Designing a nanobody against a TusA family sulfurtransferase

The target is a sulfurtransferase TusA family protein from Actinomycetes.

Target sequence: MSGEAPEFGPAANRDAVVDARGERCPLPVIRLARLVQDEPDVRAVTVLATDPAAAHDIPAWCRMRGHRFVEARDEGDHTAYVVEVLRPSTPAAER

Starting nanobody, numbered sequentially along the chain: EVQLVESGGGLVQAGGSLRLSCAASGFTSDFRITTWYRQAPGKEREWVAAILTEDGISYADSVKGRFTISRDNSKNTVYLQMNSLKPEDTAVYYCNVFDFDSDDNFEQYWGQGTQVTVSS

A model of the two together, with the target as the first chain:
């Protein structure tokens, strides 16, 4: 049932997964932030988490950093938080 | 020059209340996650409550309904109001702050801990 895995495209626009199940706040959002900082070509991240704080922390982080919170997907024993990483090209060019 | 100072711990009777404070100074960023942890003797450190911004608050199930986390932005201080205290709440309580720079590595700070002892 993993027919979706071979559909990843070229490495230039990588989708990434952060498996933070069983980890407590603030670790899920910290690991999301670190991945986005360390991987400049990642455009989508799915964070797997069981801590209820992630439902508030991840969308709040997205708003603060200018990323898009796409959805929270209930997977039964955890939640998958889908984030689109937005990187405007103009902030470095302003004053 | 960054300082993170906890206060408000002490000895209290079961059923009583305490308010812990985590005062932050010297931070230059505008984004911080403040988390309270506690550690009882012989136990692993336990997450208690966290506040990302005024809108992002969460609690461990064991304290939900009894503890309230809040922030006073004018004093750069996060509070943990602990009501209906039980002997099982006895622990050293630690404040943890993750401070995110816009372009640099995040930095993590821990307070020295404040002892909370609940006697029956």
């Amino acid at each position: 049932m993993s027919g979706e895995a071979p559909e990843f495209g070229p490495a230039a626009n990588r989708d990434a997964v952060v498996d933070a199940r069983g980890e407590r706040c603030p670790l899920p959002v910290i690991r999301l932030a670190r991945l986005v900082q360390d991987e400049p070509d990642v455009r989508a991240v799915t964070v797997l988490a069981t801590d209820p704080a992630a439902a508030h922390d991840i969308p709040a982080w997205c708003r603060m950093r200018g990323h898009r919170f796409v959805e929270a997907r209930d997977e039964g024993d955890h939640t998958a938080y889908v984030v689109e990483v937005l990187r405007p090209s103009t902030p470095a060019a302003e004053r | 020059e960054v300082q993170l100072v906890e206060s408000g711990g002490g000895l209290v009777q079961a059923g009583g209340s305490l308010r812990l404070s985590c005062a932050a100074s010297g931070f230059t960023s505008d984004f911080r996650i403040t988390t309270w942890y506690r550690q009882a003797p012989g136990k692993e450190r336990e997450w208690v409550a966290a506040i990302l911004t005024e809108d992002g608050i969460s609690y461990a199930d064991s304290v939900k309904g009894r503890f309230t986390i809040s922030r006073d932005n004018s004093k750069n201080t996060v509070y943990l109001q602990m009501n209906s205290l039980k002997p099982e709440d006895t622990a050293v309580y630690y404040c943890n702050v993750f401070d995110f720079d816009s372009d640099d590595n995040f930095e993590q700070y821990w307070g020295q801990g404040t002892q909370v002892t609940v006697s029956s």

All structures here are computed, and every gain, loss or tie in binding is a prediction rather than a measurement.

1. Does Ala50Lys/Thr53Ser/Gly56Pro in CDR2 improve the fit to the target? No, predicted binding worsens. The binder's Ala50 rests against target Cys25, while its Gly56 and Thr53 contribute little contact. The variant cannot be placed reliably. A long, charged lysine or a rigid proline may be hard to accommodate, but neither is tested alone.

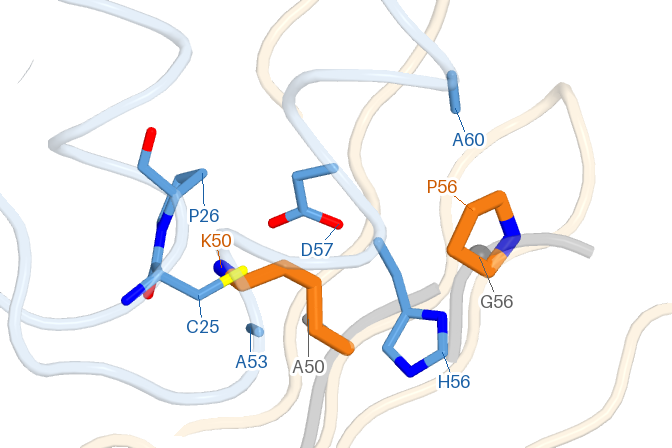
Ala50Lys and Gly56Pro overlaid on the earlier pose near target Cys25, His56 and Asp57, with old side chains gray, new ones orange and target residues blue. In every panel, a dashed line is a polar contact in that particular model; a bond that most other predictions lack is treated as absent in the text.

2. I'm deciding whether to order the Thr35Asn variant. Should it bind better or worse than the starting design? Worse; predicted binding drops. Thr35 in CDR1 lies against target Pro26, and with asparagine no dependable pose emerges. Threonine's methyl group probably suits the nonpolar proline ring better than an amide does.

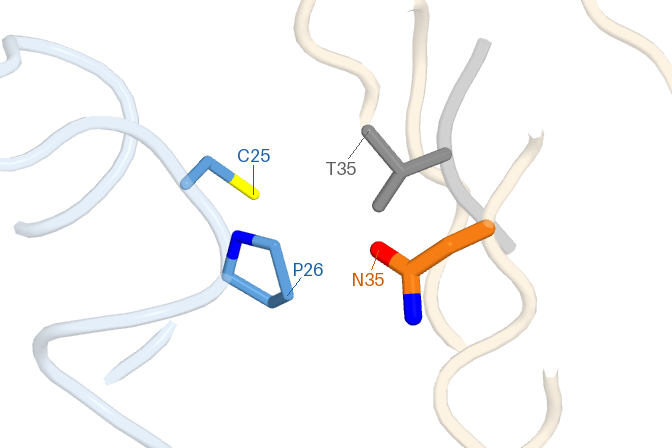
Thr35Asn with target Cys25 and Pro26.

3. Is Gly56Ser harmful or helpful? Very helpful, the prediction suggests. Glycine at this CDR2 position only grazes target His56 and Asp57, whereas serine hydrogen-bonds to the backbone of target His56. The binder's Leu52 also reaches target Val29, though its Asn105 loses a hydrogen bond to target Gln37. A small polar group seems to anchor the loop without crowding it. This becomes the best design so far.

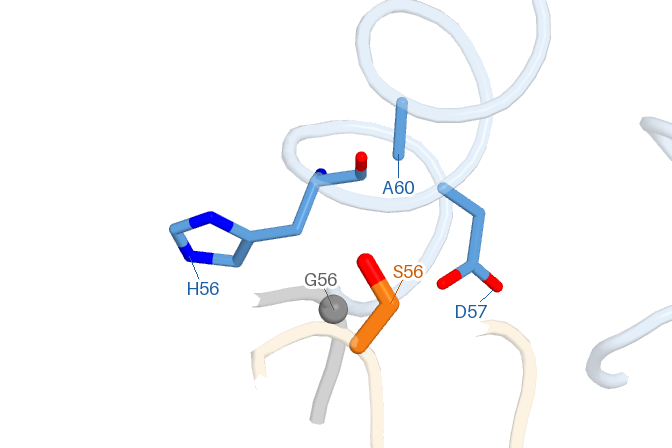
Gly56Ser with target His56, Asp57 and Ala60.

4. Is binding stronger or weaker with Phe31Gln/Ser58Asn/Tyr59Phe? Stronger, as modelled. In CDR1, Phe31 lies against target Trp61, Met64 and Arg65; glutamine gives up Trp61 but hydrogen-bonds to Arg65 and the Met64 backbone. In CDR2, Asn58 keeps serine's contact with target Cys25 and adds Ala53, while Phe59 loses tyrosine's backbone hydrogen bond to target Arg24. No mutation can be credited alone, and all three are carried forward.

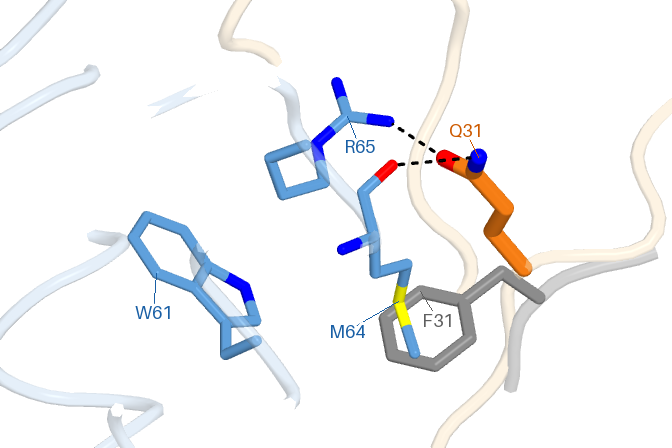
Phe31Gln with target Trp61, Met64 and Arg65.

5. Which binds more strongly, Ile33Val or the best design so far? Neither; they look equivalent in the prediction. Valine in CDR1 keeps isoleucine's contact with target Pro26 and adds Ile30, although the binder's CDR3 loses some polar contacts. A slightly smaller hydrophobic side chain seems to serve equally well. Ile33 stays.

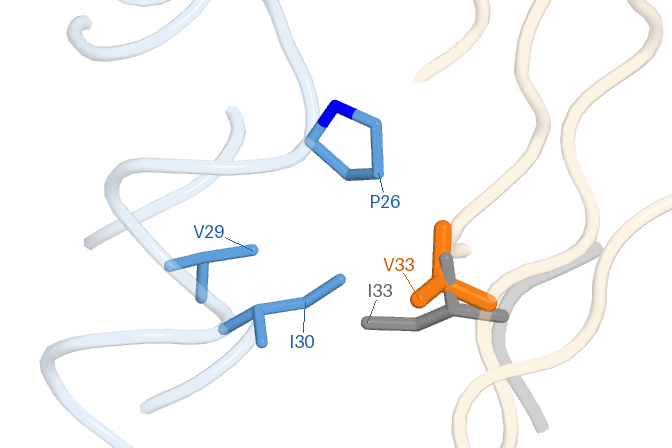
Ile33Val with target Pro26, Val29 and Ile30.

6. Does Leu52Tyr make the interface more complementary? No, computed binding is far worse. Leu52 in CDR2 rests on target Asp57. Tyrosine reaches target Ala60 and Met64 and hydrogen-bonds to the target's His56 backbone, but the pose shifts, and the binder's framework Trp47 loses both its packing and its hydrogen bond with target Cys25. The larger ring may gain its contacts by pushing the binder out of place.

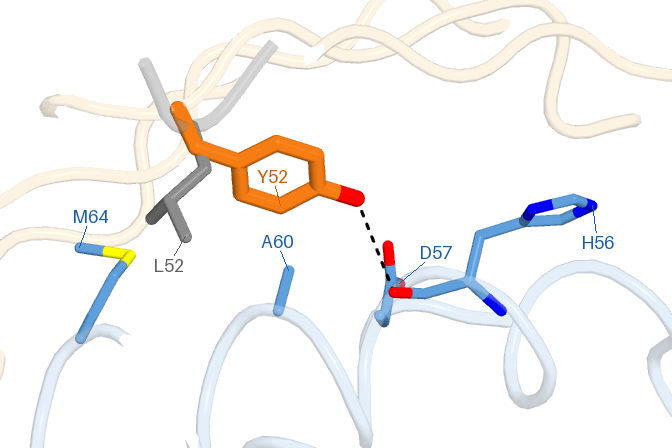
Leu52Tyr with target His56, Asp57, Ala60 and Met64, the old binder overlaid on the new pose.

7. If I order the Ile33Ser variant, should I expect better or worse binding than from the best design so far? Much worse; predicted binding falls sharply. Serine hardly reaches target Pro26, which isoleucine packs against, and the binder's Gln31 loses its hydrogen bond to target Met64. Since valine is tolerated, serine is probably too small and polar to cover this greasy patch.

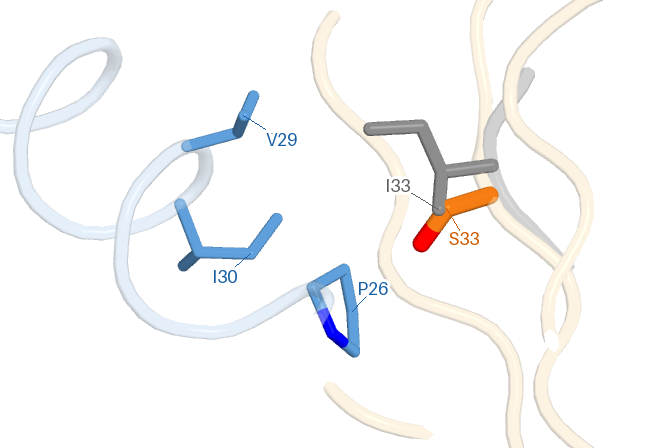
Ile33Ser with target Pro26, Val29 and Ile30.

8. Does Ile33Leu hurt or help? Neither, apparently; modelled binding is about the same. Like valine, leucine keeps target Pro26 and adds Ile30, while some CDR3 contacts lapse. Hydrophobic character seems to matter more here than the exact branching. Ile33 is retained.

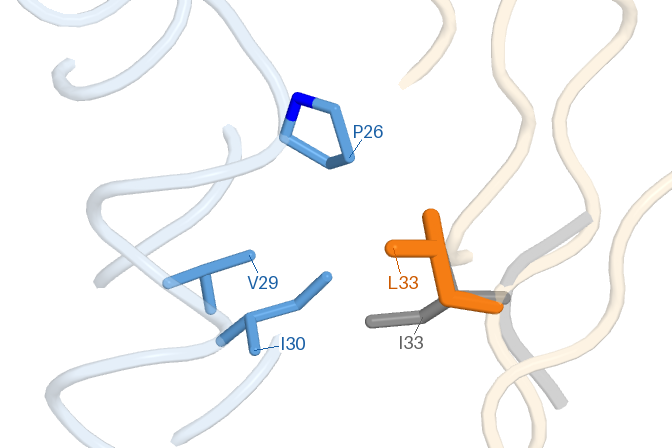
Ile33Leu with target Pro26, Val29 and Ile30.

9. Which word fits the Gln31Trp variant's binding, stronger or weaker? Weaker, by prediction. Tryptophan lies against target Trp61, Met64 and Arg65, as the original phenylalanine does, but gives up glutamine's hydrogen bonds. The binder's Phe100 also loses contact with target Trp61. Polar bonding may be worth more here than a large ring, which could compete with Phe100 for space.

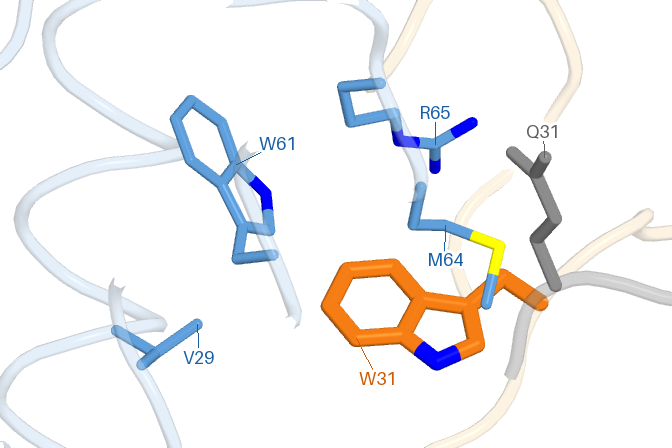
Gln31Trp with target Trp61, Met64 and Arg65.

10. How does Ile33Met/Thr35Asn/Phe98Ile rank against the best design so far? The existing design is predicted to bind far more strongly. Met33 keeps target Pro26 and adds Asp57, and Ile98 in CDR3 keeps target Ile30 and adds Pro26. Asn35, however, only brushes the Pro26 that threonine packs against, and the binder's Trp47 loses its hydrogen bond to target Cys25. Thr35Asn is a plausible contributor, given its result alone, but the other mutations may share the blame.

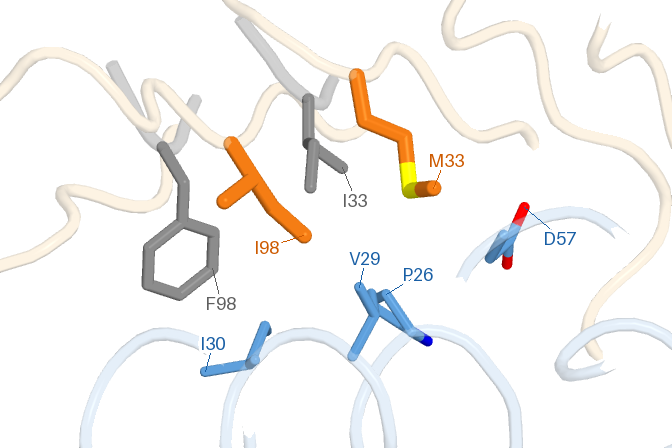
Ile33Met and Phe98Ile with target Pro26, Val29, Ile30 and Asp57.

11. Does Ser56Leu improve complementarity with the target? No, predicted binding worsens greatly. In the best design so far, Ser56 hydrogen-bonds to target Asp57. Leucine's side chain cannot make that bond and needs more room, which may be why the variant finds no convincing pose.

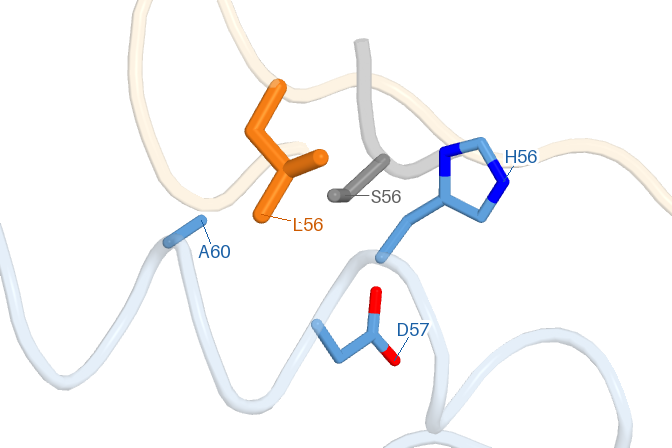
Ser56Leu with target His56, Asp57 and Ala60.

12. I'm considering ordering Phe100Asn. Would it bind better or worse than the best design so far? Far worse, according to the prediction. Phe100 in CDR3 sits against target Ala33, Trp61 and Arg65, and asparagine replaces that packing with a hydrogen bond to Trp61. Polar contacts elsewhere in the loop rearrange too. A small amide probably cannot make up for the nonpolar surface the ring buries.

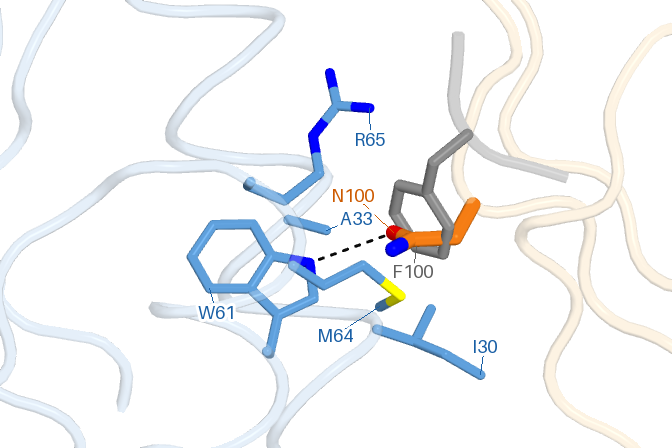
Phe100Asn with target Ala33, Trp61 and Arg65.

13. Is Ser56Ile helpful or harmful? Very harmful, as modelled. Isoleucine settles against target His56 and Ala60, but serine's hydrogen bond to target Asp57 is gone. Together with the leucine result, this suggests that hydrophobic bulk is a poor substitute for a small hydroxyl beside this acidic residue.

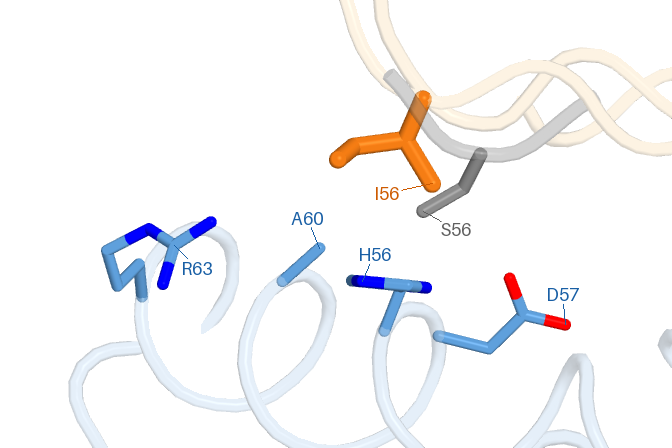
Ser56Ile with target His56, Asp57 and Ala60.

14. Stronger or weaker: how does Phe100Trp bind? Much weaker, in the computed comparison. Tryptophan keeps target Trp61 and gains Met64, but loses phenylalanine's contacts with Ala33 and Arg65. The binder's Gln31 loses its hydrogen bond to target Met64, and its Phe106 parts from target Ile30. With both asparagine and tryptophan faring badly, the site appears to select for size and shape as well as hydrophobicity.

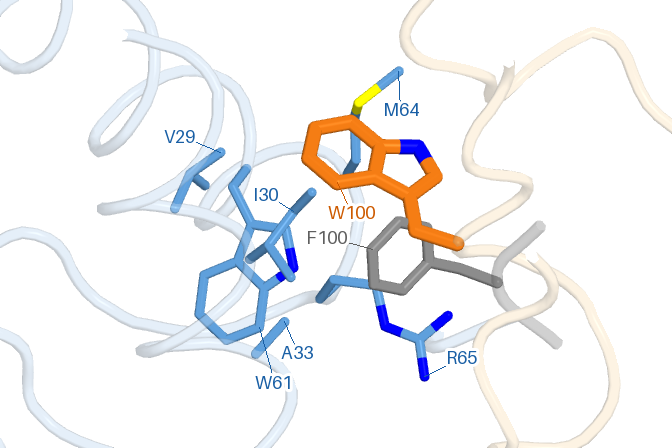
Phe100Trp with target Ala33, Trp61, Met64 and Arg65.

15. Between Asp55Tyr/Phe100Ser/Asp104Leu and the best design so far, which binds more strongly? The existing design, by a wide predicted margin. Asp55 in CDR2 only skims target His56, but the other mutations remove Phe100's ring and Asp104's salt bridge to target Arg87. No trustworthy pose results. Losing the ring could be enough, judging by Phe100Asn, though the effects cannot be separated.

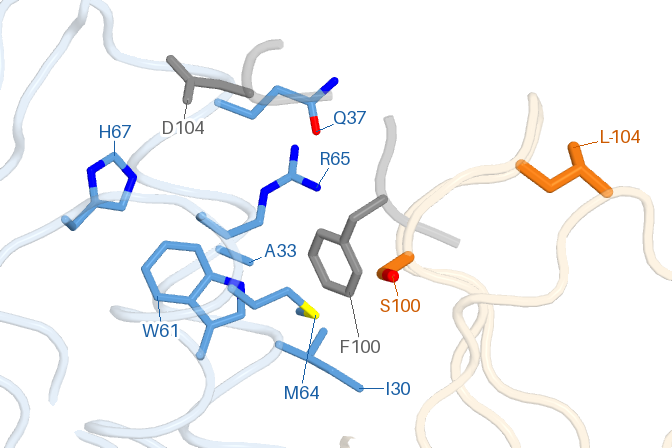
Phe100Ser and Asp104Leu with target Ala33, Gln37, Trp61 and Arg65.

16. Does Ser56His give a better match to the target? No, binding is expected to be far worse. Histidine replaces the hydroxyl that bonds to target Asp57, and the variant has no reliable placement. Because histidine can also form hydrogen bonds, polarity alone seems insufficient; the side chain probably has to be small too.

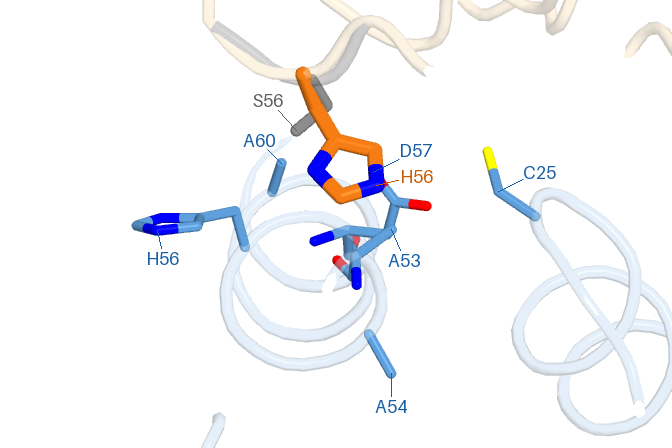
Ser56His overlaid on the earlier pose, with target Ala53, His56, Asp57 and Ala60.

17. Before I order Ser102Pro, should it bind better or worse than the best design so far? Far better; predicted binding rises sharply. Serine in CDR3 scarcely meets target Arg65, whereas proline nestles against both Gln37 and Arg65. The binder's Leu52 also gains target Ala60 and Trp61, although a few contacts lapse, including the hydrogen bond from binder Gln31 to target Met64. Proline may both supply packing surface and stiffen the loop in a useful shape. This becomes the best design so far.

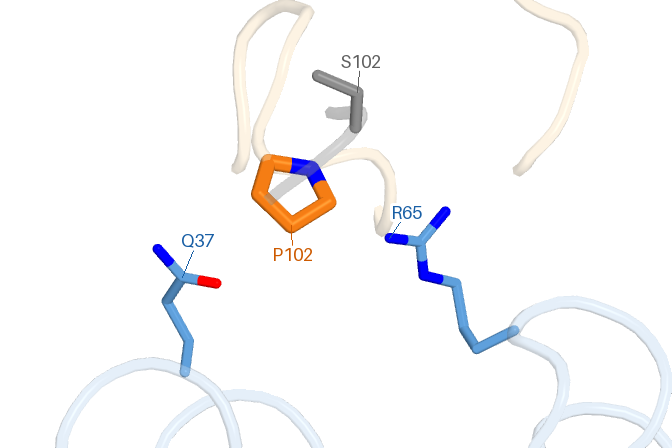
Ser102Pro with target Gln37 and Arg65, the old binder overlaid on the new pose.

18. Is Pro102Asp harmful or helpful? Harmful, the modelling indicates. Aspartate might pair with an arginine, yet it makes only glancing contact with target Arg65 and loses proline's packing there and on Gln37. The binder's Leu52 also leaves target Ala60, Trp61 and Met64. As with serine, a more flexible polar residue seems unable to do what the ring does. Pro102 stays.

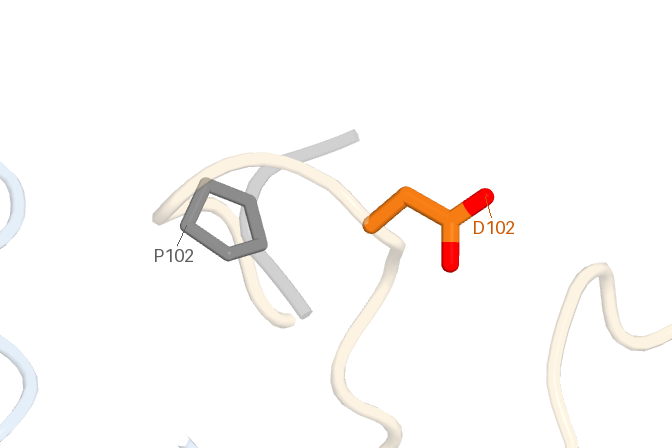
Pro102Asp with the old binder overlaid on the new pose and no target residue near enough to draw.

The best design overall carries Phe31Gln/Gly56Ser/Ser58Asn/Tyr59Phe/Ser102Pro. It is predicted to bind far better than the starting nanobody, with a confidently modelled interface.

Final sequence: EVQLVESGGGLVQAGGSLRLSCAASGFTSDQRITTWYRQAPGKEREWVAAILTEDSINFADSVKGRFTISRDNSKNTVYLQMNSLKPEDTAVYYCNVFDFDPDDNFEQYWGQGTQVTVSS

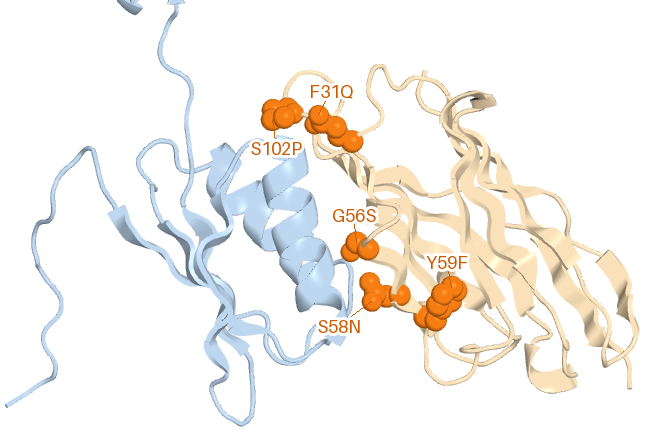
The whole final complex, with the target pale blue, the binder pale orange and the side chains that differ from the start as orange spheres.

What does this target want from a binder? The predictions favor closely fitted hydrophobic groups with a few well-placed polar ones. On the binder, they favor phenylalanine at 100, against target Val29, Ile30, Ala33, Trp61 and Met64; serine at 56, hydrogen-bonding to target His56 and Asp57; and proline at 102, against target Gln37 and Arg65. Target Pro26 is best met by isoleucine, valine or leucine at binder position 33 and threonine at 35. Leucine at 52 suits the helix running from target Asp57 to Met64, and glutamine is preferred to tryptophan at 31, beside target Met64 and Arg65.

The binder's Trp47 at target Arg24 and Cys25, its Asn58 at Ala53, and its Phe98, Phe106 and Glu107 around Arg34 complete the modelled interface, though none is tested alone. The predictions argue against extra bulk at binder positions 52, 56 and 100, against small polar replacements at 33, 100 and 102, and against asparagine at 35.